# Side-chain swaps in a minibinder against a C_GCAxxG_C_C family protein

The target was a C_GCAxxG_C_C family protein from Bacteroidia, and its partner was a helical minibinder of 77 residues.

Target sequence: MSFFHKRSKAETALKCFHKPPGYYNCAQAVFKAFQEEFDISNERIAEFAKYGNGKAEKGYCGAYYAAKELLKDQPELLKEFQTLFQEKSEYLTCFDIRFNYTMSCKNLVRLSSDLLEKLVPVEDAKK

Starting binder sequence: GKEEFIEILDEYESEDVDEYYGDLIEAFFGIEQKSVFSDEQNRNYIKRILDMLVEKNESYRPLKDKLMEVVDEKLAQ

Computed backbone of the complex, before any changes:
């Protein structure tokens, strides 16, 4: 039993990943889970509707791309995130992940959200 | 279209379908929205997932048949 009673960021992302009412794609789901911590507007989440299914720059997985955008001003943290993400996914693009059957989109959303939660403590975000 | 695809998926409330729910929708969106994947690649990804489900439990065969019909109707446009 978890004493935490607190929903993980991955659980929050997965509850809205292609689920009502927003039917968010992988990038939007990650953004939604971290909306408060990064002060993400609803308009910015809506803009990320176009980055699912390999449409992000360089063909990036949308779950990876969302995290990359949240960490863009923290290059050391982004490098660590990329390394840890790629250790599990083997690839960063939707095409390569799908072609090699490395991970499901659900698991990529979980991975991105788990890594972000680990690397960006709430206490640091408040400062 | 996508409404029909989602409605068929929503008939199946199982952990197996929930695992791939987003994947199936993302790939179908690729066909409608000109993703970086070809229409054939998106179709093959959908079929591959559905074949894995059917192999796990034959009761998923009606789900596969219905969804592939929607996909193939879209591609015939």
């Amino acid at each position: 039993m978890s004493f935490f009673h607190k929903r993980s960021k991955a659980e929050t992302a997965l509850k809205c990943f292609h689920k009502p009412p927003g039917y968010y794609n992988c990038a939007q789901a990650v953004f939604k889970a971290f909306q408060e911590e990064f002060d993400i507007s609803n308009e910015r989440i809506a803009e990320f509707a176009k980055y699912g299914n390999g449409k992000a720059e360089k063909g990036y997985c949308g779950a990876y791309y969302a995290a990359k955008e949240l960490l863009k001003d923290q290059p050391e943290l982004l490098k660590e995130f990329q390394t840890l993400f790629q250790e599990k996914s083997e690839y960063l693009t939707c095409f390569d992940i799908r072609f090699n059957y490395t991970m499901s989109c659900k698991n990529l959303v979980r991975l991105s959200s788990d890594l972000l939660e680990k690397l960006v403590p709430v206490e640091d975000a408040k400062k | 279209g996508k409404e029909e695809f989602i409605e068929i998926l929503d008939e199946y409330e199982s952990e197996d379908v929930d695992e791939y729910y987003g994947d199936l929708i993302e790939a179908f969106f690729g066909i409608e929205q000109k993703s970086v994947f070809s229409d054939e690649q998106n179709r093959n990804y959908i079929k591959r997932i559905l074949d894995m489900l059917v192999e796990k439990n034959e009761s998923y065969r009606p789900l596969k048949d219905k969804l592939m019909e929607v996909v193939d109707e879209k591609l015939a446009q």

The site on the target combined loops and helices. The loops supplied residues including H18, K19, Y23, N53, G54, K55, Y101 and S104, while the helices supplied C94, F95, R98, F99 and C105 through N107, among others.

All structures here were modeled, and every effect on binding is a prediction drawn from them, with nothing measured. Each design was compared with the baseline, the best design up to that point. Swaps always refer to binder residues.

## Design 1: R48Y

Our model estimated that R48Y did not appreciably change binding. In the binder's third helix, R48 had rested against target Y101 and hydrogen bonded to it. Tyrosine kept the packing but gave up the hydrogen bond, and binder S35 also lost its bond to target N53. Neither bond therefore seemed essential. The starting design remained the baseline.

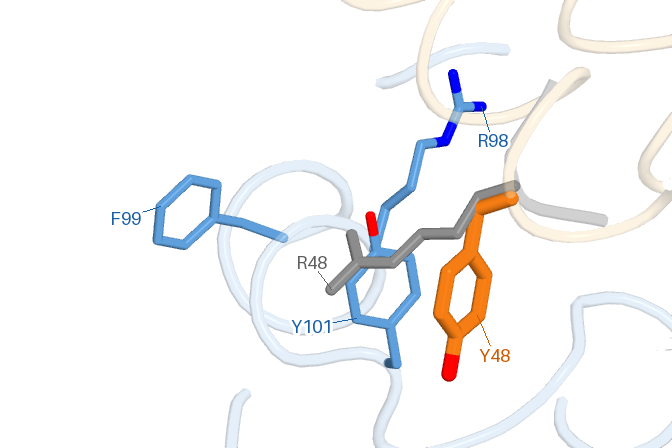
R48Y is shown with the old side chain in gray, the new one in orange, and target R98, F99 and Y101 in blue. In every panel, a dashed line is a polar contact in that particular model; a bond that most other predictions lack is treated as absent in the text.

## Design 2: R48M

Carrying R48M, the binder was predicted to bind about as well as the baseline. Methionine also lay against target Y101 without a hydrogen bond. Binder S35 again lost its bond to target N53, while binder F29 met target H18 and the backbone of binder K34 bonded to target K55. Position 48 apparently needed neither a charge nor a ring to sit beside the tyrosine. R48 was retained.

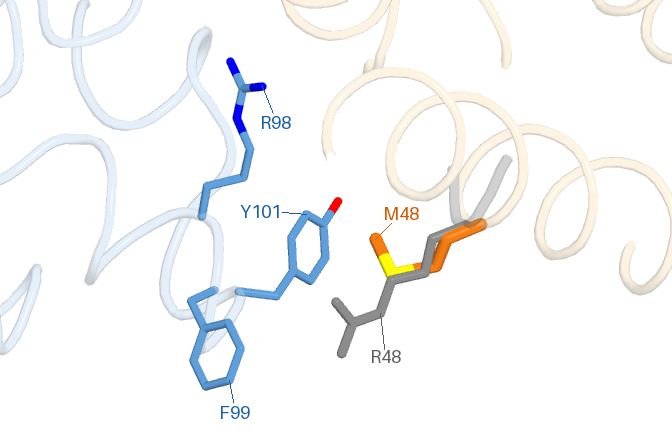
R48M is shown beside target R98, F99 and Y101.

## Design 3: V36A

Our calculations indicated that V36A favored complex formation with the target. In the loop between the binder's second and third helices, valine had sat against target G54. Alanine preserved that contact and added a backbone-to-backbone hydrogen bond with target N53, although the bonds from binder E19 to target S104 and from binder S35 to target N53 disappeared.

Glycine leaves the main chain around it exposed, so trimming valine's branches may have let the two backbones approach more closely. V36A entered the baseline.

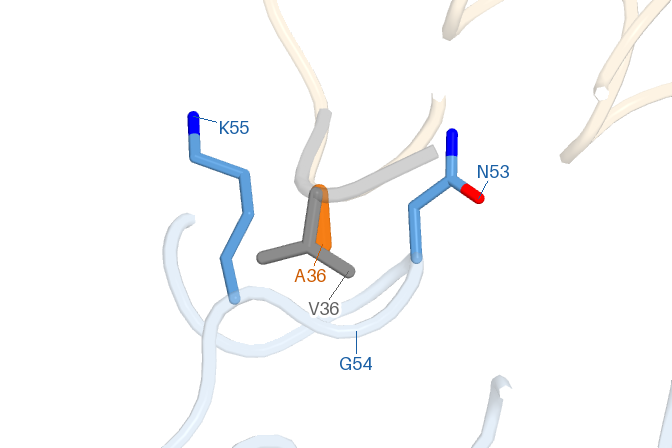
V36A is shown with target N53, G54 and K55.

## Design 4: Y21K

Y21K gave no real change in predicted binding. The tyrosine, in the binder's second helix, had leaned against target H18, whereas lysine only grazed it. Since that packing could be surrendered at little cost, the aromatic ring probably contributed little. The swap was not kept.

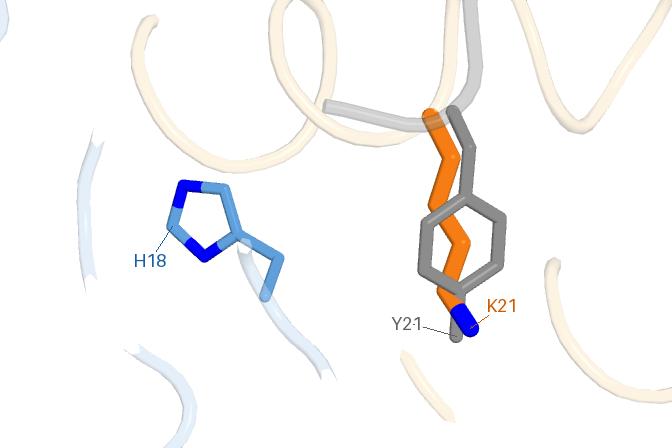
Y21K is shown next to target H18.

## Design 5: A27L

Checked in silico, A27L looked like a wash. Alanine in the second helix had scarcely reached target R98, and the longer leucine settled against it. Binder D23 and E26 gained hydrogen bonds to the target backbone at K106 and N53, respectively. However, binder N42 lost its bond to target R98, and binder Y20 came away from target S104. The gains and losses may have offset each other, and A27 stayed.

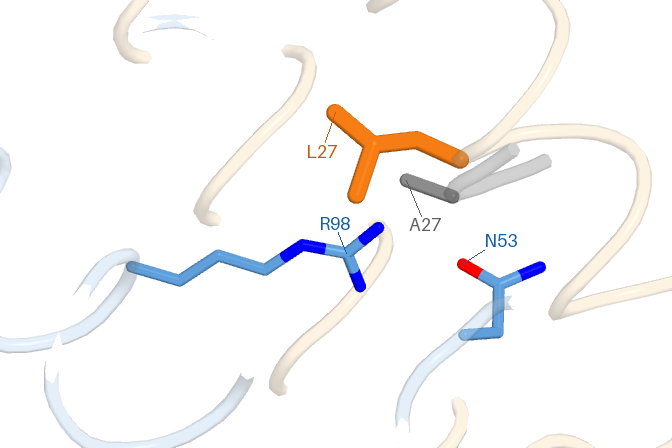
A27L is shown with target N53 and R98.

## Design 6: Y21N/D23L

Our model estimated that Y21N/D23L greatly diminished binding. In the baseline, binder Y21 had contacted target H18, while binder D23 had fitted against target S104 and C105 and hydrogen bonded to the C105 backbone. The variant could not be placed reliably on the target, leaving no new contacts to interpret.

Leucine's side chain cannot accept a hydrogen bond, which made D23L a plausible cause, but neither swap was tested alone. Both were discarded.

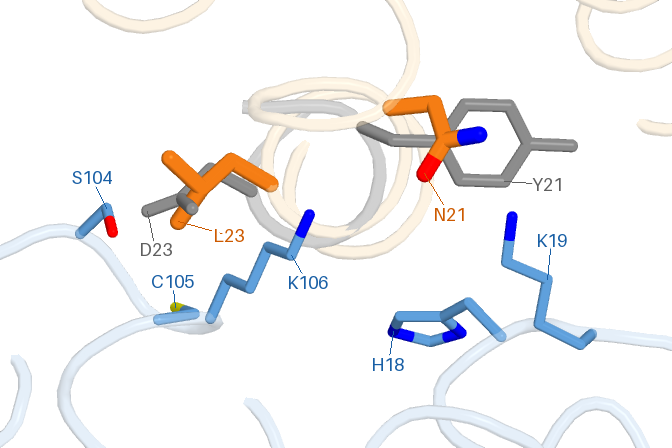
Y21N and D23L are shown with target H18, K19, S104, C105 and K106.

## Design 7: Y21R

With Y21R, the design was predicted to be a stronger binder than the baseline. Arginine replaced tyrosine's packing against target H18 with a hydrogen bond to that residue's backbone, and binder F29 came into contact with the same histidine.

Lysine had brought no benefit here, so positive charge alone was an unlikely explanation. Arginine's longer reach and broad array of hydrogen bond donors probably suited the backbone carbonyl better. Y21R joined V36A in the baseline.

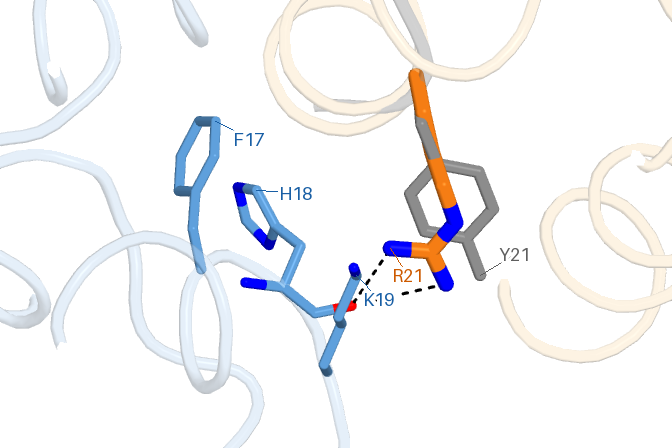
Y21R is shown beside target F17, H18 and K19.

## Design 8: E19Q/A36Q

Our calculations indicated that E19Q/A36Q disfavored complex formation. Binder E19, in the second helix, had hydrogen bonded to target N107, and glutamine bonded to target S104 instead. In the binder's loop, Q36 stayed against target G54 and added a hydrogen bond to its backbone.

An extra bond thus did not guarantee a better design. The cost could have come from removing the charge at 19, adding bulk at 36, or both. Neither swap was carried forward.

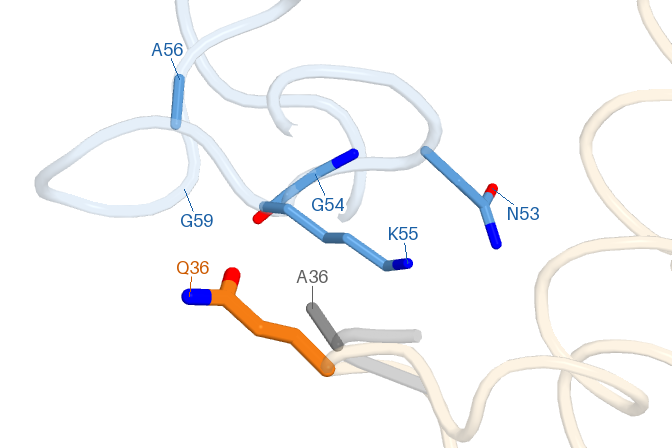
A36Q is shown with target N53, G54, K55, A56 and G59.

## Design 9: D23N

For D23N, the prediction was essentially no change in binding. Like aspartate, asparagine nestled against target S104 and C105 and hydrogen bonded to the C105 backbone. Elsewhere, binder Y45 lost contact with target Y101. The similar performance of acid and amide suggested that a compact hydrogen-bonding group mattered more here than negative charge. The baseline kept D23.

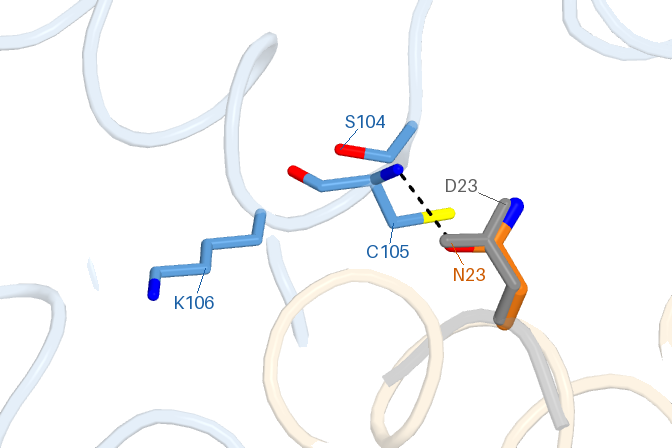
D23N is shown with target S104, C105 and K106.

## Design 10: R21Y/N42L

Examined in silico, R21Y/N42L looked like a downgrade. The restored tyrosine lay against target K19 and lacked arginine's bond to the target H18 backbone. In the third helix, N42 had hydrogen bonded to target R98, whereas leucine only brushed target N53 and R98.

Binder E19 gained a salt bridge to target K106, and binder D23 a bond to that lysine's backbone, but these did not compensate. Reversing the favorable Y21R probably explained some of the decline, leaving the share of N42L unknown. The baseline was unchanged.

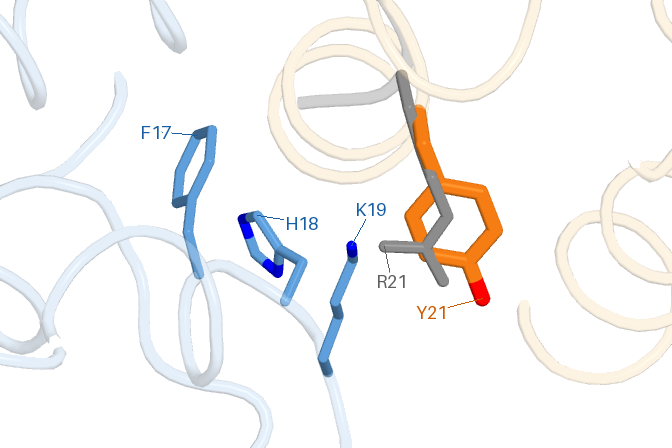
R21Y is shown near target F17, H18 and K19.

## Design 11: A36W

By our model's estimate, A36W diminished binding. Alanine had fitted against target G54, but tryptophan made only glancing contact with target K55. The backbone of binder K34 lost its bond to that lysine, and binder F29 parted from target H18. Together with the valine and glutamine variants, this suggested that the meeting of the loops left little room for a large side chain. A36 was retained.

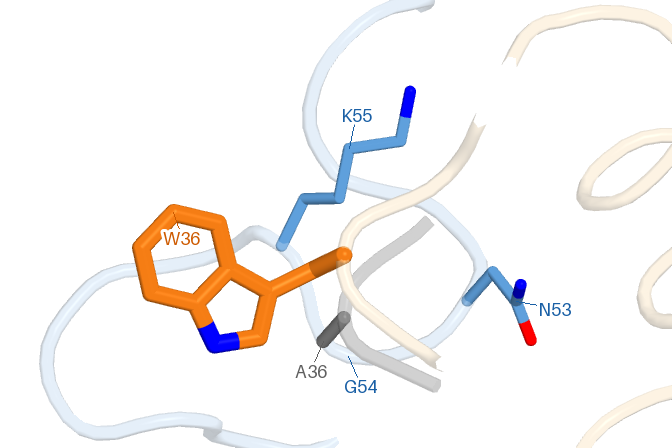
A36W is shown alongside target N53, G54 and K55.

## Design 12: A27L/G30R

Carrying A27L/G30R, the binder was expected to bind far more weakly than the baseline. Both original residues, in the second helix, had lightly touched target N53, and A27 had also skirted target R98. No dependable arrangement of the new complex emerged.

A27L alone had been neutral on an earlier baseline, so suspicion fell on G30R or on the combination. Arginine might have crowded target N53 or been repelled by target R98. Both swaps were dropped.

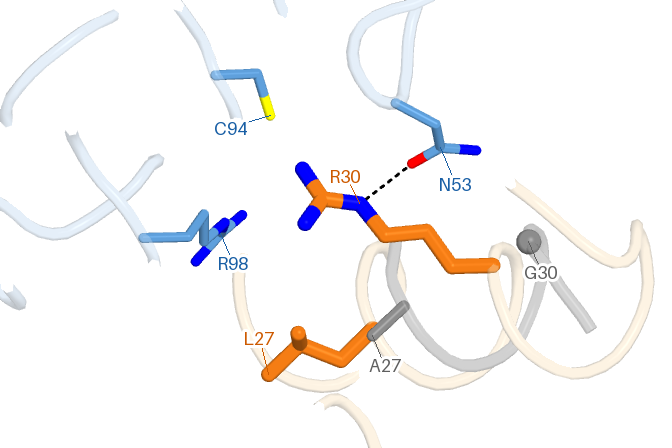
A27L and G30R are shown with target N53, C94 and R98.

## Design 13: K34G

K34G yielded a better predicted binder. This loop lysine had hydrogen bonded to target K55 through its own backbone. Glycine made only slight contact there, while binder E26 gained a hydrogen bond to target N53.

The local contacts did not explain the improvement. Glycine may have allowed a more comfortable loop conformation, or removing a positive charge near target K55 may have eased repulsion. K34G became part of the baseline.

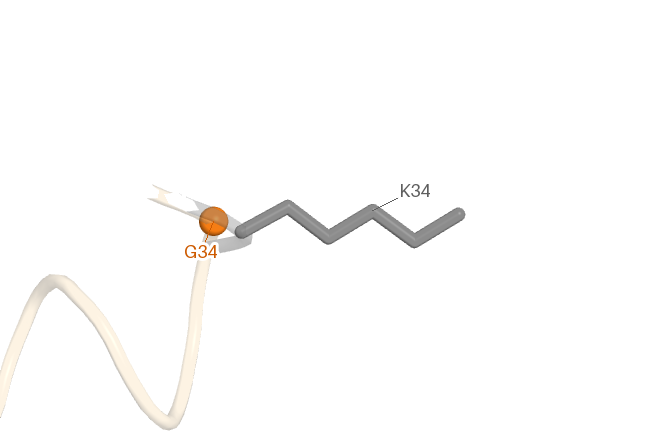
K34G is shown with no target residue near enough to be drawn.

## Design 14: Y20M/F28I

Checked computationally, Y20M/F28I looked like an upgrade. Both positions lay in the second helix. Y20 had rested on target S104, whereas methionine only skimmed target Y101, and neither residue at 28 made lasting contact with the target.

The gains appeared elsewhere: binder I6 met target Y23, and binder E26 and S35 bonded to the target N53 backbone, although binder R48 no longer lay against target Y101. The binder may have seated itself differently, but neither swap could be credited separately. Both entered the baseline.

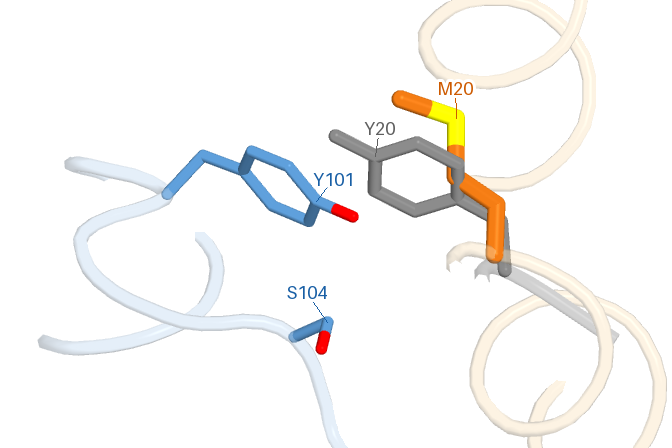
Y20M is shown with target Y101 and S104.

## Design 15: A27S

Our calculations indicated that A27S disfavored association with the target. Serine, like alanine, hardly reached target N53 and R98. Binder R48 regained its packing with target Y101, but binder I49 lost its own, binder I6 left target Y23, and binder E26 lost its bond to the target N53 backbone.

Since leucine had been tolerated earlier, size was an unlikely cause. An unpaired hydroxyl, or serine's weaker preference for helices, may have unsettled the fit. A27 stayed.

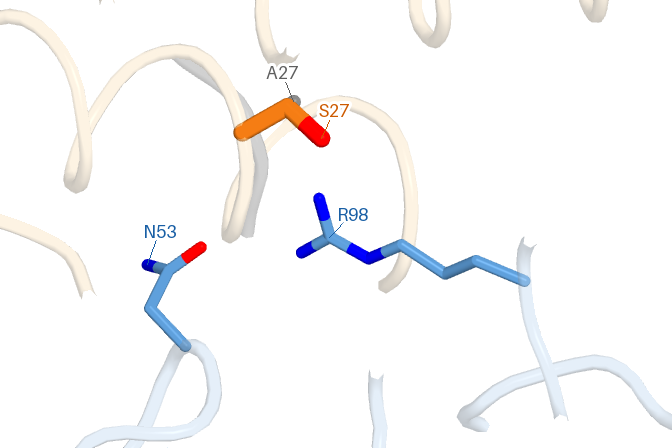
A27S is shown beside target N53 and R98.

## Design 16: F37I

Our model estimated that F37I sharply diminished binding. From the binder's loop, phenylalanine had spanned target N53, C94, F95 and R98. Isoleucine kept the helical contacts but no longer reached N53, to which binder E26 also lost a hydrogen bond. Binder E19 exchanged its bonds to target S104 and N107 for packing and a salt bridge with target K106, and binder D18 paired with target K19.

The broad aromatic ring apparently tied the target's loop and helix into one contact surface, which a shorter, branched side chain could not cover. F37 was retained.

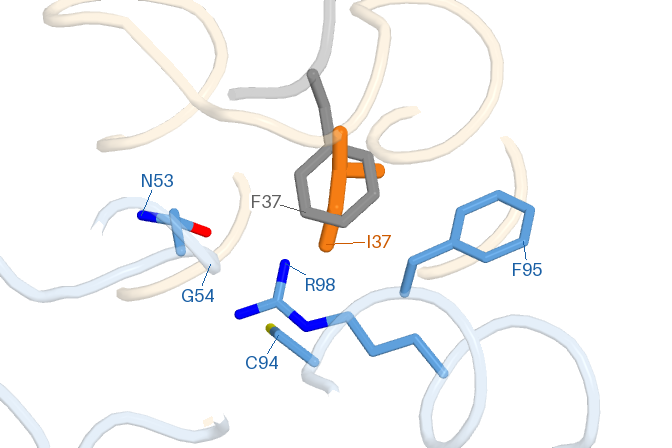
F37I is shown among target N53, G54, C94, F95 and R98.

## Design 17: R48K

With R48K, the binder was predicted to be little different from the baseline. By this stage R48 hydrogen bonded to the target backbone at R98 and F99, and lysine did likewise, while binder M20 settled against target Y101. Either long, basic side chain evidently could serve as the donor. R48 remained.

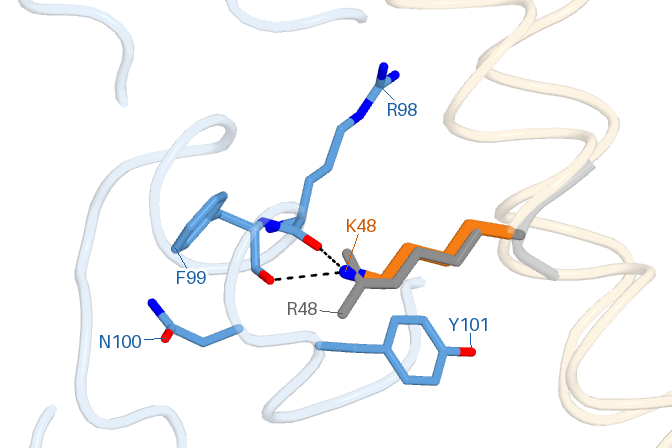
R48K is shown with target R98, F99, N100 and Y101.

## Design 18: I25T

I25T produced a worse predicted binder. In the second helix, both isoleucine and threonine lay against target H18, so the contacts alone did not explain the decline. Threonine is smaller and more polar, and may have offered the histidine ring a poorer surface. The swap was not kept.

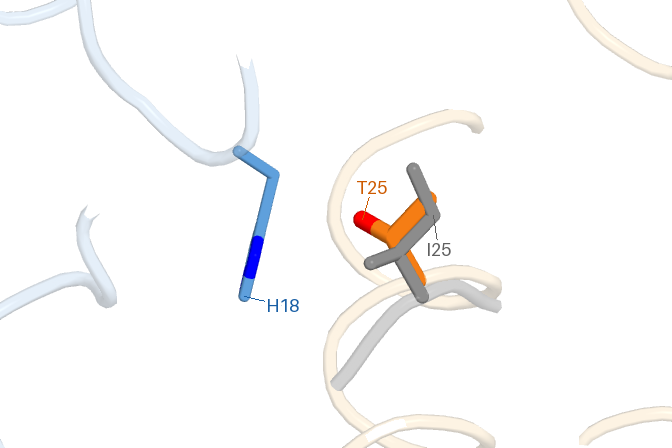
I25T is shown next to target H18.

## The resulting design

The best design overall carried Y20M/Y21R/F28I/K34G/V36A. Its predicted binding was far better than that of the start, and its interface was modeled with confidence.

Final binder sequence: GKEEFIEILDEYESEDVDEMRGDLIEAIFGIEQGSAFSDEQNRNYIKRILDMLVEKNESYRPLKDKLMEVVDEKLAQ

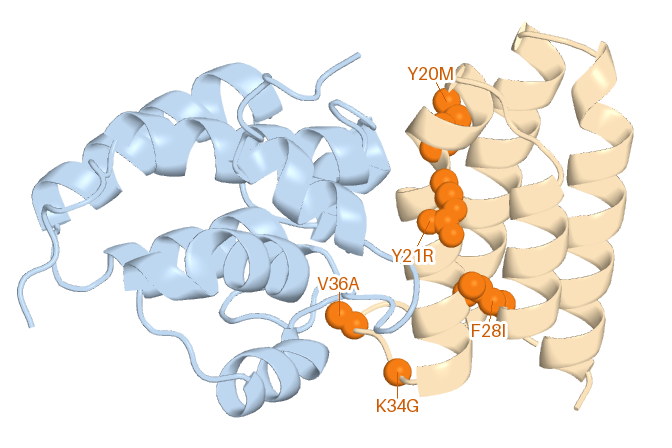
The whole final complex is shown with the target in pale blue, the binder in pale orange, and the side chains that differ from the start as orange spheres.

## What the target wanted from a binder

Around target N53 to K55, the predictions favored small residues in the binder's loop, glycine at 34 and alanine at 36, followed by an aromatic F37 reaching across to target C94, F95 and R98. At target H18, they favored arginine at binder position 21 and a nonpolar isoleucine at 25. Binder E26 linked these two patches through hydrogen bonds, although it was never varied.

Against the target C105 backbone, either aspartate or asparagine served at binder position 23. Binder position 48, near target Y101, accepted every replacement tried, while M20 and I28 were supported only as a pair.

The predictions argued against bulk at 36, isoleucine in place of the ring at 37, and small hydroxyl-bearing residues at 25 or 27. They also disfavored Y21N/D23L, A27L/G30R, E19Q/A36Q and R21Y/N42L, the first two strongly, without settling each swap's share. Overall, they appeared to reward a close fit to the target's loops more than added size or additional salt bridges.